# Editing a nanobody against a bacterial N-acetyltransferase domain

The starting design is a 121-residue nanobody directed at a bacterial N-acetyltransferase domain-containing protein, whose sequence here may cover only one domain.

Target: MITILKISNEEVADIVPLLKELYMELGEESESIEFLNENLINEILYSGLTDIYLAKYDNEKVGIFTLTENQAIYAGGKYGSLDEMYVIPEYRNKNIGKLMIDKIKEIGKEKSWERIDVTAPTEKIWERTVHFYKNNGFVFTGPKLKLKINRHN

Starting nanobody: QVQLQESGGGLVQAGGSLRLSCAASGTFFSRATMGWYRQAPGKEREFVAAITSYGKAHYADSVKGRFTISRDNAKNTVYLQMNSLKPEDTAVYYCAVLAGGYRGSDEPDYWGQGTQVTVSS

A model of the two together, with the target as the first chain:
């Protein structure tokens, strides 16, 4: 059946392919995601702020999400950031995304977070992804912008 | 608006082949993961195959080795080549857009109307 559990140290290598698939579906080129490796993931986990969860269907790894604990005055304290969420194409009609959201809500309650944020794309191609989040209780708060900082030229 | 139009279904003998086509309207076809699902009478709709925008194909175990999914971005078309057909492949085949499903959606974004495939023994 479906299980959603925090990863073990032995599973770090197994999540690299899943994250790569996610980033490639988002339109990243394989060269632009060469930063993705086990060392980076271990660094992130060592921070203690980010947890990674795997969804398994009969021991097959079928989905992943990552949560980072943050805090902000506008959020009223601690909140969670859902930065990655992915279900492999073979399993996208088995309600796994909803089960992941339910687990994420449970984690937020356990950690006493004020809210959980996700960055949803605004392009029309992603409107059904936004619809999925809204159907699960998320509300629009505004656009997200980034400024790239090149620290290692 | 996204519209999906399947074609190429029909009646075929076991062991035969068919090629399904799905023409998509929309300016973002080349960025979408496209897929095929099927529904046999009295059964739930099930995944058959998907192809990502960067060309990676995914298959259900039941069709692996017999079916091939491909895409032609210039024609906004996805194809399903079905070889070595079996009576259990009989179903209505649906084209689908899965672009939004991988970032938190657990169902395809858009569906076609379906095309019937019937495999006689």
């Amino acid at each position: 059946m479906i299980t959603i559990l925090k990863i073990s140290n032995e599973e770090v290598a197994d999540i690299v392919p899943l994250l790569k698939e996610l980033y490639m579906e988002l339109g990243e080129e394989s060269e632009s995601i060469e930063f993705l490796n086990e060392n980076l993931i271990n660094e992130i986990l060592y921070s203690g702020l980010t947890d990674i969860y795997l969804a398994k269907y009969d021991n097959e790894k079928v989905g992943i999400f990552t949560l980072t604990e943050n805090q902000a005055i506008y959020a009223g304290g601690k909140y969670g950031s859902l930065d990655e969420m992915y279900v492999i194409p073979e399993y996208r009609n088995k309600n796994i995304g909803k089960l992941m959201i339910d687990k994420i809500k449970e984690i937020g309650k356990e950690k006493s977070w004020e809210r959980i944020d996700v960055t949803a794309p605004t392009e029309k191609i992603w409107e059904r992804t936004v619809h999925f989040y809204k159907n699960n209780g998320f509300v629009f708060t505004g656009p997200k912008l980034k400024l790239k900082i090149n620290r290692h030229n | 608006q996204v519209q999906l139009q399947e074609s190429g279904g029909g009646l075929v003998q076991a062991g035969g082949s068919l090629r399904l086509s799905c023409a998509a309207s929309g300016t973002f076809f080349s960025r979408a993961t496209m897929g095929w699902y099927r529904q046999a009478p009295g059964k739930e709709r099930e995944f058959v195959a998907a192809i990502t925008s960067y060309g990676k194909a995914h298959y259900a175990d039941s069709v692996k080795g017999r079916f091939t999914i491909s895409r032609d971005n210039a024609k906004n078309t996805v194809y399903l080549q079905m070889n070595s057909l079996k009576p259990e492949d009989t179903a209505v085949y649906y084209c689908a857009v899965l672009a939004g499903g991988y970032r938190g959606s657990d169902e395809p974004d858009y569906w076609g109307q379906g095309t019937q495939v019937t495999v006689s023994s």

Numbering runs sequentially along each chain. All structures are computed, and every statement about binding is a prediction from those models, not a measurement.

The nanobody's CDR1 and CDR2 loops meet an acidic surface formed by target Glu21, Glu25, Glu90 and Glu123. CDR3 lies along target Arg92 to Lys98 and the helix bearing Arg128 and Phe132. Each variant is compared with the best design so far, called the reference.

## 1. Ala99 to Met

Binder Ala99, in CDR3, rests against target Ile125. The modeled interface after this edit is plausibly less stable. No reliable pose emerges, perhaps because methionine needs more room than this spot offers.

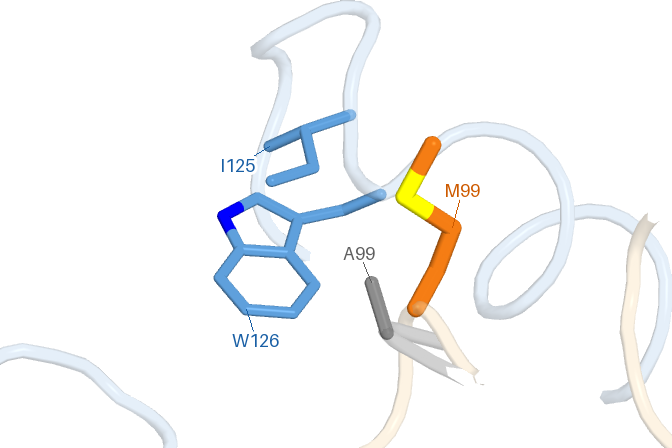
Ala99 to Met, overlaid on the earlier pose near target Ile125 and Trp126, with the old side chain gray, the new one orange and target residues blue. In every panel, a dashed line is a polar contact in that particular model; only those that persist from model to model count as bonds in the text.

## 2. Tyr110 to Asp

Binder Tyr110, at the end of CDR3, hydrogen-bonds to target Glu127. The edit is predicted to make little difference to binding. Asp110 forms a salt bridge with target Arg128 instead, apparently an even trade, and the reference stays.

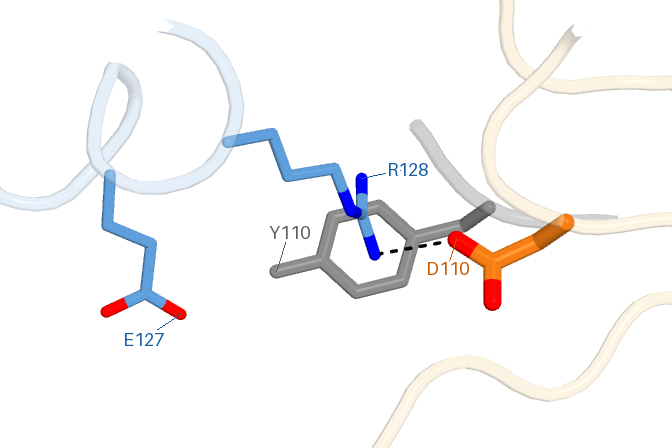
Tyr110 to Asp, with target Glu127 and Arg128.

## 3. Gly101 to Phe and Asp106 to Gln

In CDR3, Gly101 grazes target Arg92, while Asp106 lies against target Asn95 and Gly97 and hydrogen-bonds to the backbone of Ile96 and Lys98. For predicted binding, the pair is harmful. The variant cannot be placed with confidence, and either edit could be responsible.

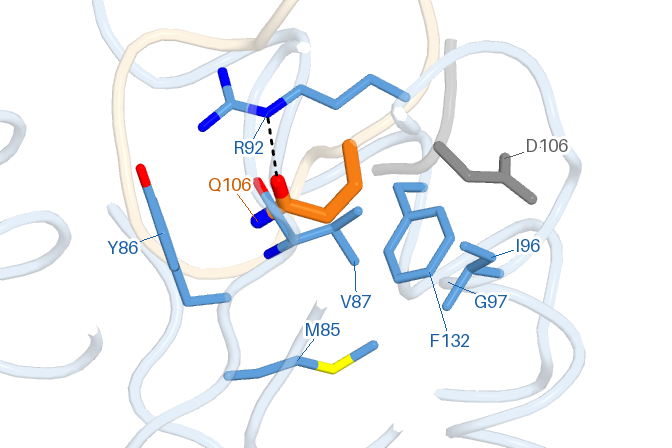
Asp106 to Gln, with target Val87, Arg92, Ile96 and Gly97.

## 4. Arg31 to Leu

Binder Arg31, in CDR1, forms a salt bridge with target Glu123. The computed interface is plausibly less stable with leucine. No dependable pose is found. Leucine cannot pair with a carboxylate, so the lost charge is a likely cause.

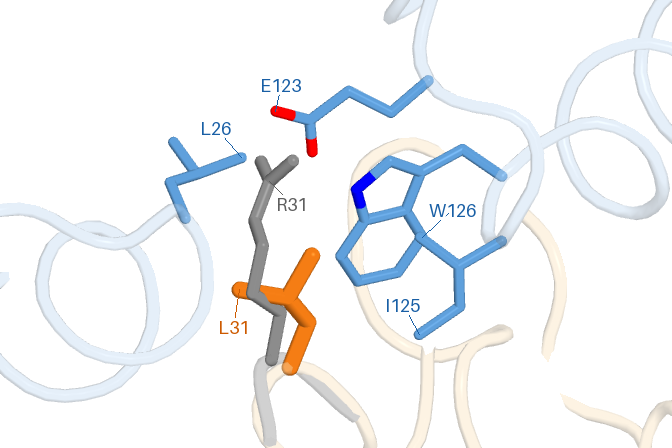
Arg31 to Leu, with target Glu123, Ile125 and Trp126.

## 5. Asp106 to Met

This edit removes the binder carboxylate that holds the backbone of target Ile96 and Lys98. Binding is expected to stay about the same. Met106 packs against target Tyr86, and binder Arg103 gains a hydrogen bond to the backbone of target Asp83. These contacts may offset the loss, but the edit is not kept.

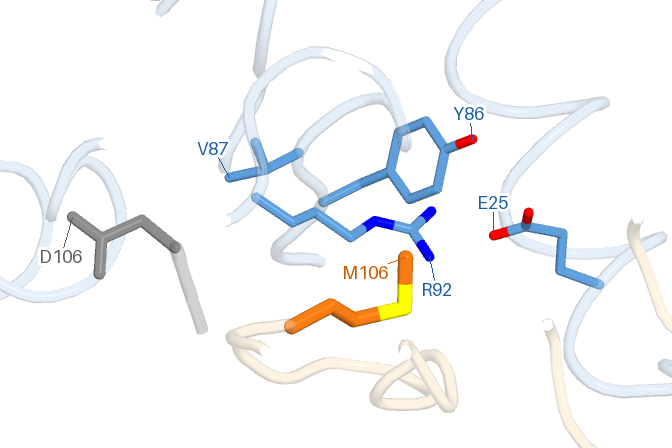
Asp106 to Met, with the old binder overlaid on the new pose near target Tyr86, Val87 and Arg92.

## 6. His58 to Arg and Gly100 to Ile

His58, in CDR2, packs against target Pro89 and Glu90 and hydrogen-bonds to the latter. The backbone of Gly100, in CDR3, bonds to target Thr129. These edits are predicted to be harmful to binding. The pose becomes uncertain, and their effects cannot be separated here.

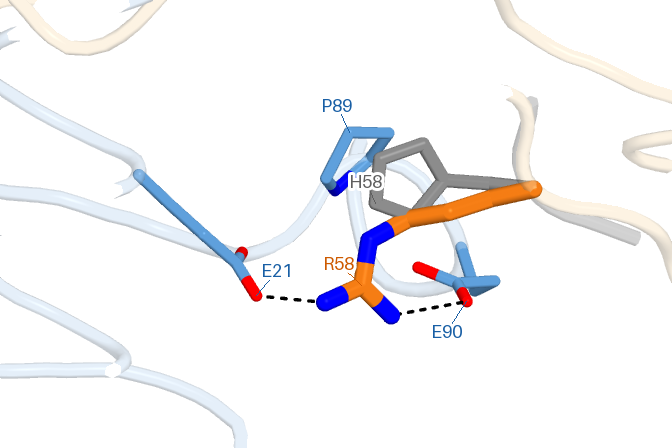
His58 to Arg, with target Glu21, Pro89 and Glu90.

## 7. Gly101 to Glu and Gly104 to Tyr

Both CDR3 glycines touch the target lightly, Gly101 at Arg92 and Gly104 at Met85, Gly97 and Phe132. The modeled interface is plausibly less stable afterward. No convincing pose results. Replacing two glycines may restrict the loop, though no contacts are available to test this.

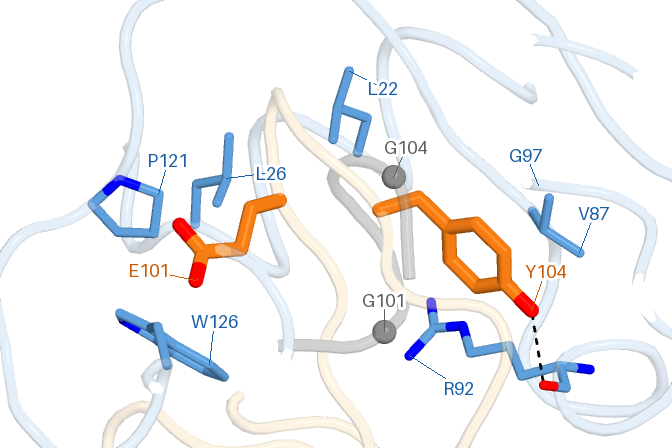
Gly104 to Tyr and Gly101 to Glu, with target Leu22, Leu26, Val87, Arg92 and Gly97.

## 8. Ala99 to Ser and Gly104 to Pro

Binder Ala99 contacts target Ile125, and Gly104 skims target Met85, Gly97 and Phe132. The prediction is that the pair probably impairs binding. Placement is again unreliable. Serine brings a hydroxyl to a nonpolar contact and proline constrains the backbone, so either might be the cause.

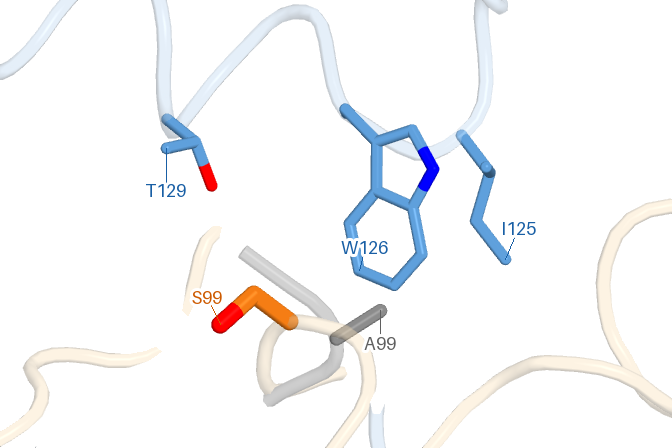
Ala99 to Ser, overlaid on the earlier pose near target Ile125, Trp126 and Thr129.

## 9. Ala32 to Phe, Thr33 to Gln and Ser105 to Thr

In CDR1, Ala32 brushes target Ile125 and Thr33 hydrogen-bonds to target Glu25. In CDR3, Ser105 lies against target Phe132. For computed binding, the combination is detrimental. The model settles on no clear pose. Every edit adds bulk, so crowding is possible, but none can be singled out.

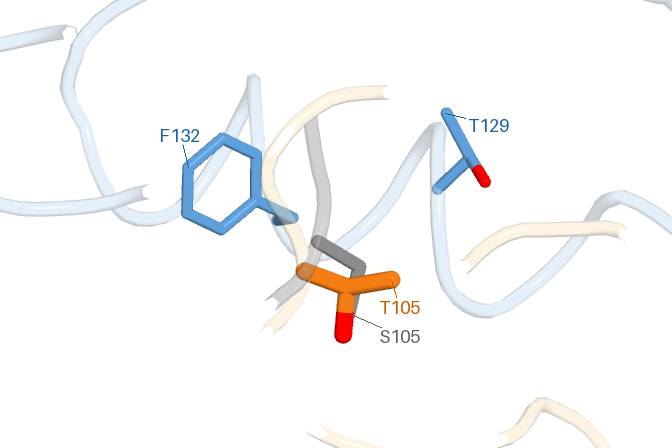
Ser105 to Thr, with target Thr129 and Phe132.

## 10. Ser53 to Tyr and His58 to Arg

In CDR2, Ser53 has no consistent target contact, while His58 sits against target Pro89 and Glu90. The predicted interface is plausibly less stable after these edits. The pose is unresolved, and suspicion falls on Arg58, which also appears in variant 6.

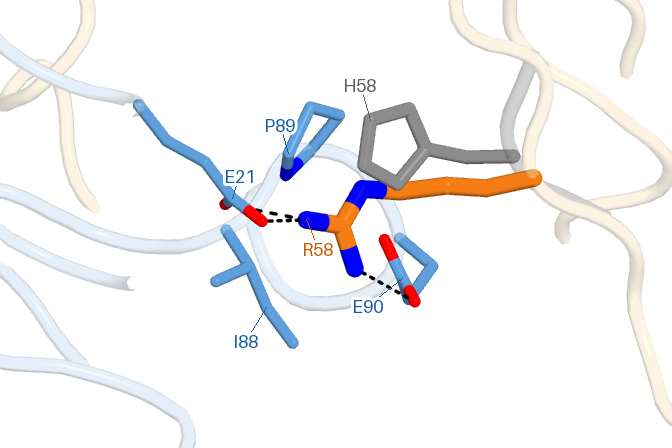
His58 to Arg, with target Glu21, Ile88, Pro89 and Glu90.

## 11. His58 to Arg

The binder ring beside target Pro89 and Glu90 is now replaced on its own. This edit is expected to impair binding. It too gives no reliable pose, so it could account for variants 6 and 10. Despite the nearby glutamates, a flexible cation seems a poor substitute for a flat ring against proline.

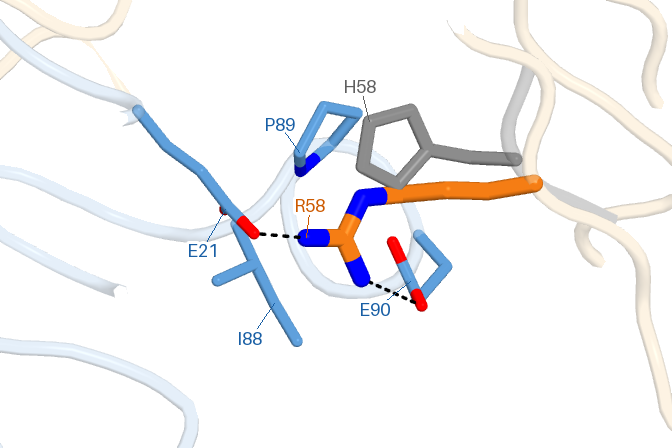
His58 to Arg as a single edit, with target Glu21, Ile88, Pro89 and Glu90.

## 12. Tyr102 to Thr

Binder Tyr102, in CDR3, occupies a largely hydrophobic pocket of target Leu22, Glu25, Leu26, Tyr86 and Trp126. For predicted binding, the edit is beneficial, and this variant becomes the reference. Thr102 touches the same residues, so its contacts do not explain the gain. A smaller side chain may let the loop settle more comfortably.

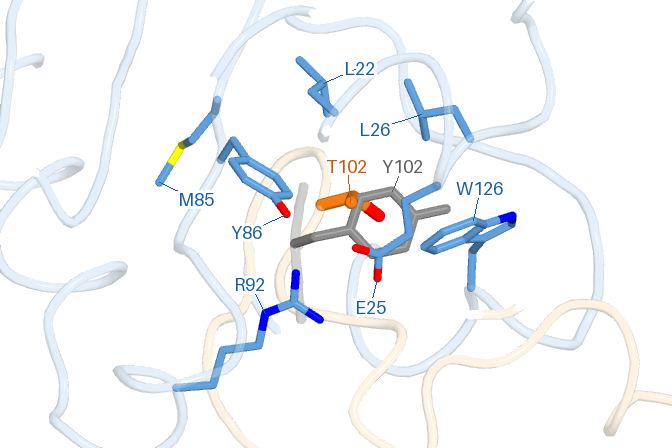
Tyr102 to Thr, with target Leu22, Glu25, Leu26, Tyr86 and Trp126.

## 13. His58 to Trp, Gly101 to Tyr and Arg103 to Asp

In the new reference, binder His58 still meets target Pro89 and Glu90, and Gly101 pairs backbone to backbone with target Val87. Binder Arg103 packs against target Leu26, and its backbone bonds to target Met85 and Tyr133. The modeled interface after these edits is plausibly more stable, and all three are carried forward.

The pose shifts. Trp58 packs against target Glu21 and Pro89, giving up the Glu90 bond. Tyr101 keeps the backbone pairing and fills the pocket of target Leu22, Leu26, Tyr86 and Trp126, also reaching Pro121 and Thr129. Asp103 hydrogen-bonds to the target backbone from Asn93 to Gly97, where amide groups would suit a carboxylate.

Elsewhere, binder Tyr54 gains bonds to target Glu21, while binder Tyr37, Phe47 and Ala99 lose packing contacts. The filled pocket and anchored aspartate may both help, but no edit is isolated.

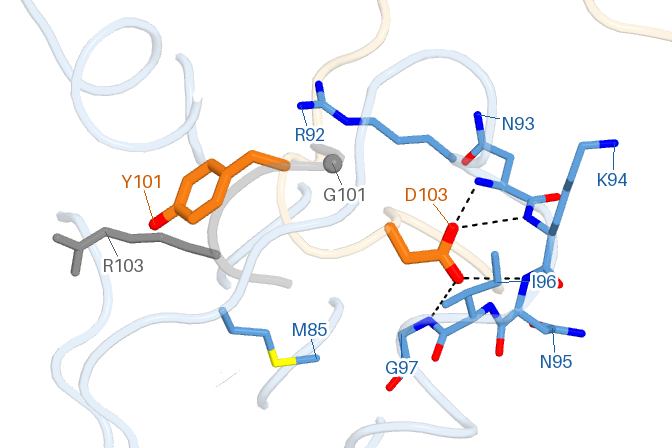
Arg103 to Asp and Gly101 to Tyr, with the old binder overlaid on the new pose near target Met85 and Arg92 to Gly97.

## 14. Leu98 to Gln and Thr102 to Asn

In CDR3, Leu98 bonds to target Arg92 through its backbone, and Thr102 now lies against target Met85, Thr129 and Phe132. The pair is predicted to improve binding, and this variant becomes the reference.

Gln98 hydrogen-bonds to target Arg92 and the Pro89 backbone, while its own backbone bonds to target Arg128. Asn102 stays against target Met85 and Phe132 and adds a bond to Tyr133. Binder Asp103 loses its bonds to target Lys94 and Asn95. The new amides probably compensate by finding polar partners, although their shares are unknown.

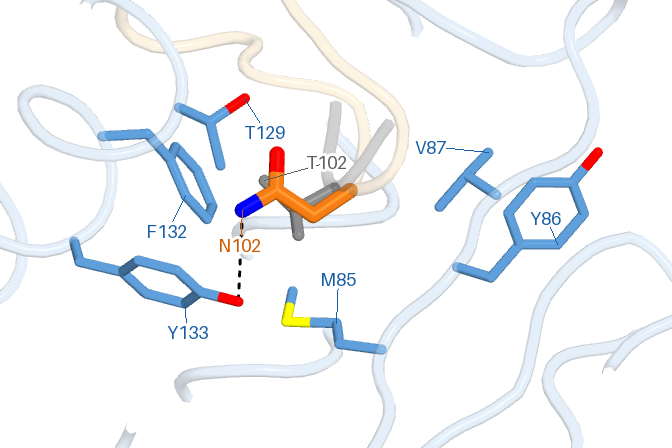
Thr102 to Asn, with target Met85, Thr129, Phe132 and Tyr133.

## 15. Thr33 to Arg, Ser53 to Ala and Pro108 to Leu

Binder Thr33 hydrogen-bonds to target Glu25 and packs against Pro89. Ser53 has no regular partner, and the backbone of Pro108, in CDR3, bonds to target Arg128. For predicted binding, this set is very harmful, and the reference stays. No trustworthy pose remains. Arginine may crowd the threonine's site, or losing proline may loosen CDR3.

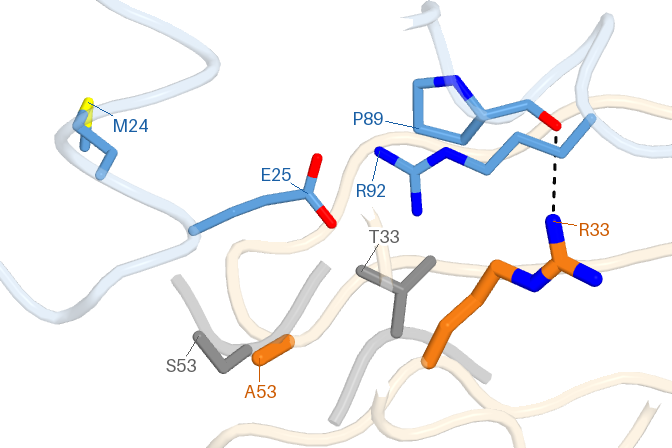
Thr33 to Arg and Ser53 to Ala, with target Met24, Glu25, Pro89 and Arg92.

## What the predictions favor

Variant 14 is the best design, carrying Trp58, Gln98, Tyr101, Asn102 and Asp103. Its predicted binding is far better than that of the start, although confidence in the interface is moderate.

Final nanobody: QVQLQESGGGLVQAGGSLRLSCAASGTFFSRATMGWYRQAPGKEREFVAAITSYGKAWYADSVKGRFTISRDNAKNTVYLQMNSLKPEDTAVYYCAVQAGYNDGSDEPDYWGQGTQVTVSS

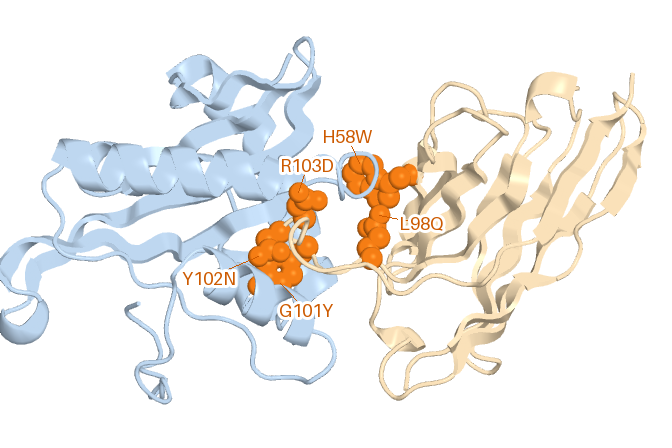
The final complex, with the target pale blue, the binder pale orange and side chains that differ from the start as orange spheres.

The predictions favor a CDR3 that places tyrosine at 101 in the target's Leu22, Leu26, Tyr86 and Trp126 pocket, followed by a small polar residue at 102 and aspartate at 103 against the backbone around target Gly97. Glutamine at 98 suits target Pro89 and Arg92, and a ring at 58 suits Pro89. Apart from the smaller residue at 102, these gains appear only in combinations. Binder Arg31, Thr33, Tyr54 and Lys56 complete the interface with charged or hydrogen-bonding partners for target Glu123, Glu25 and Glu21.

In the starting design, methionine at 106 and aspartate at 110 are tolerated. The models argue against leucine at 31, arginine at 58 and methionine at 99 and, less certainly, against enlarging Thr33 or replacing Gly104.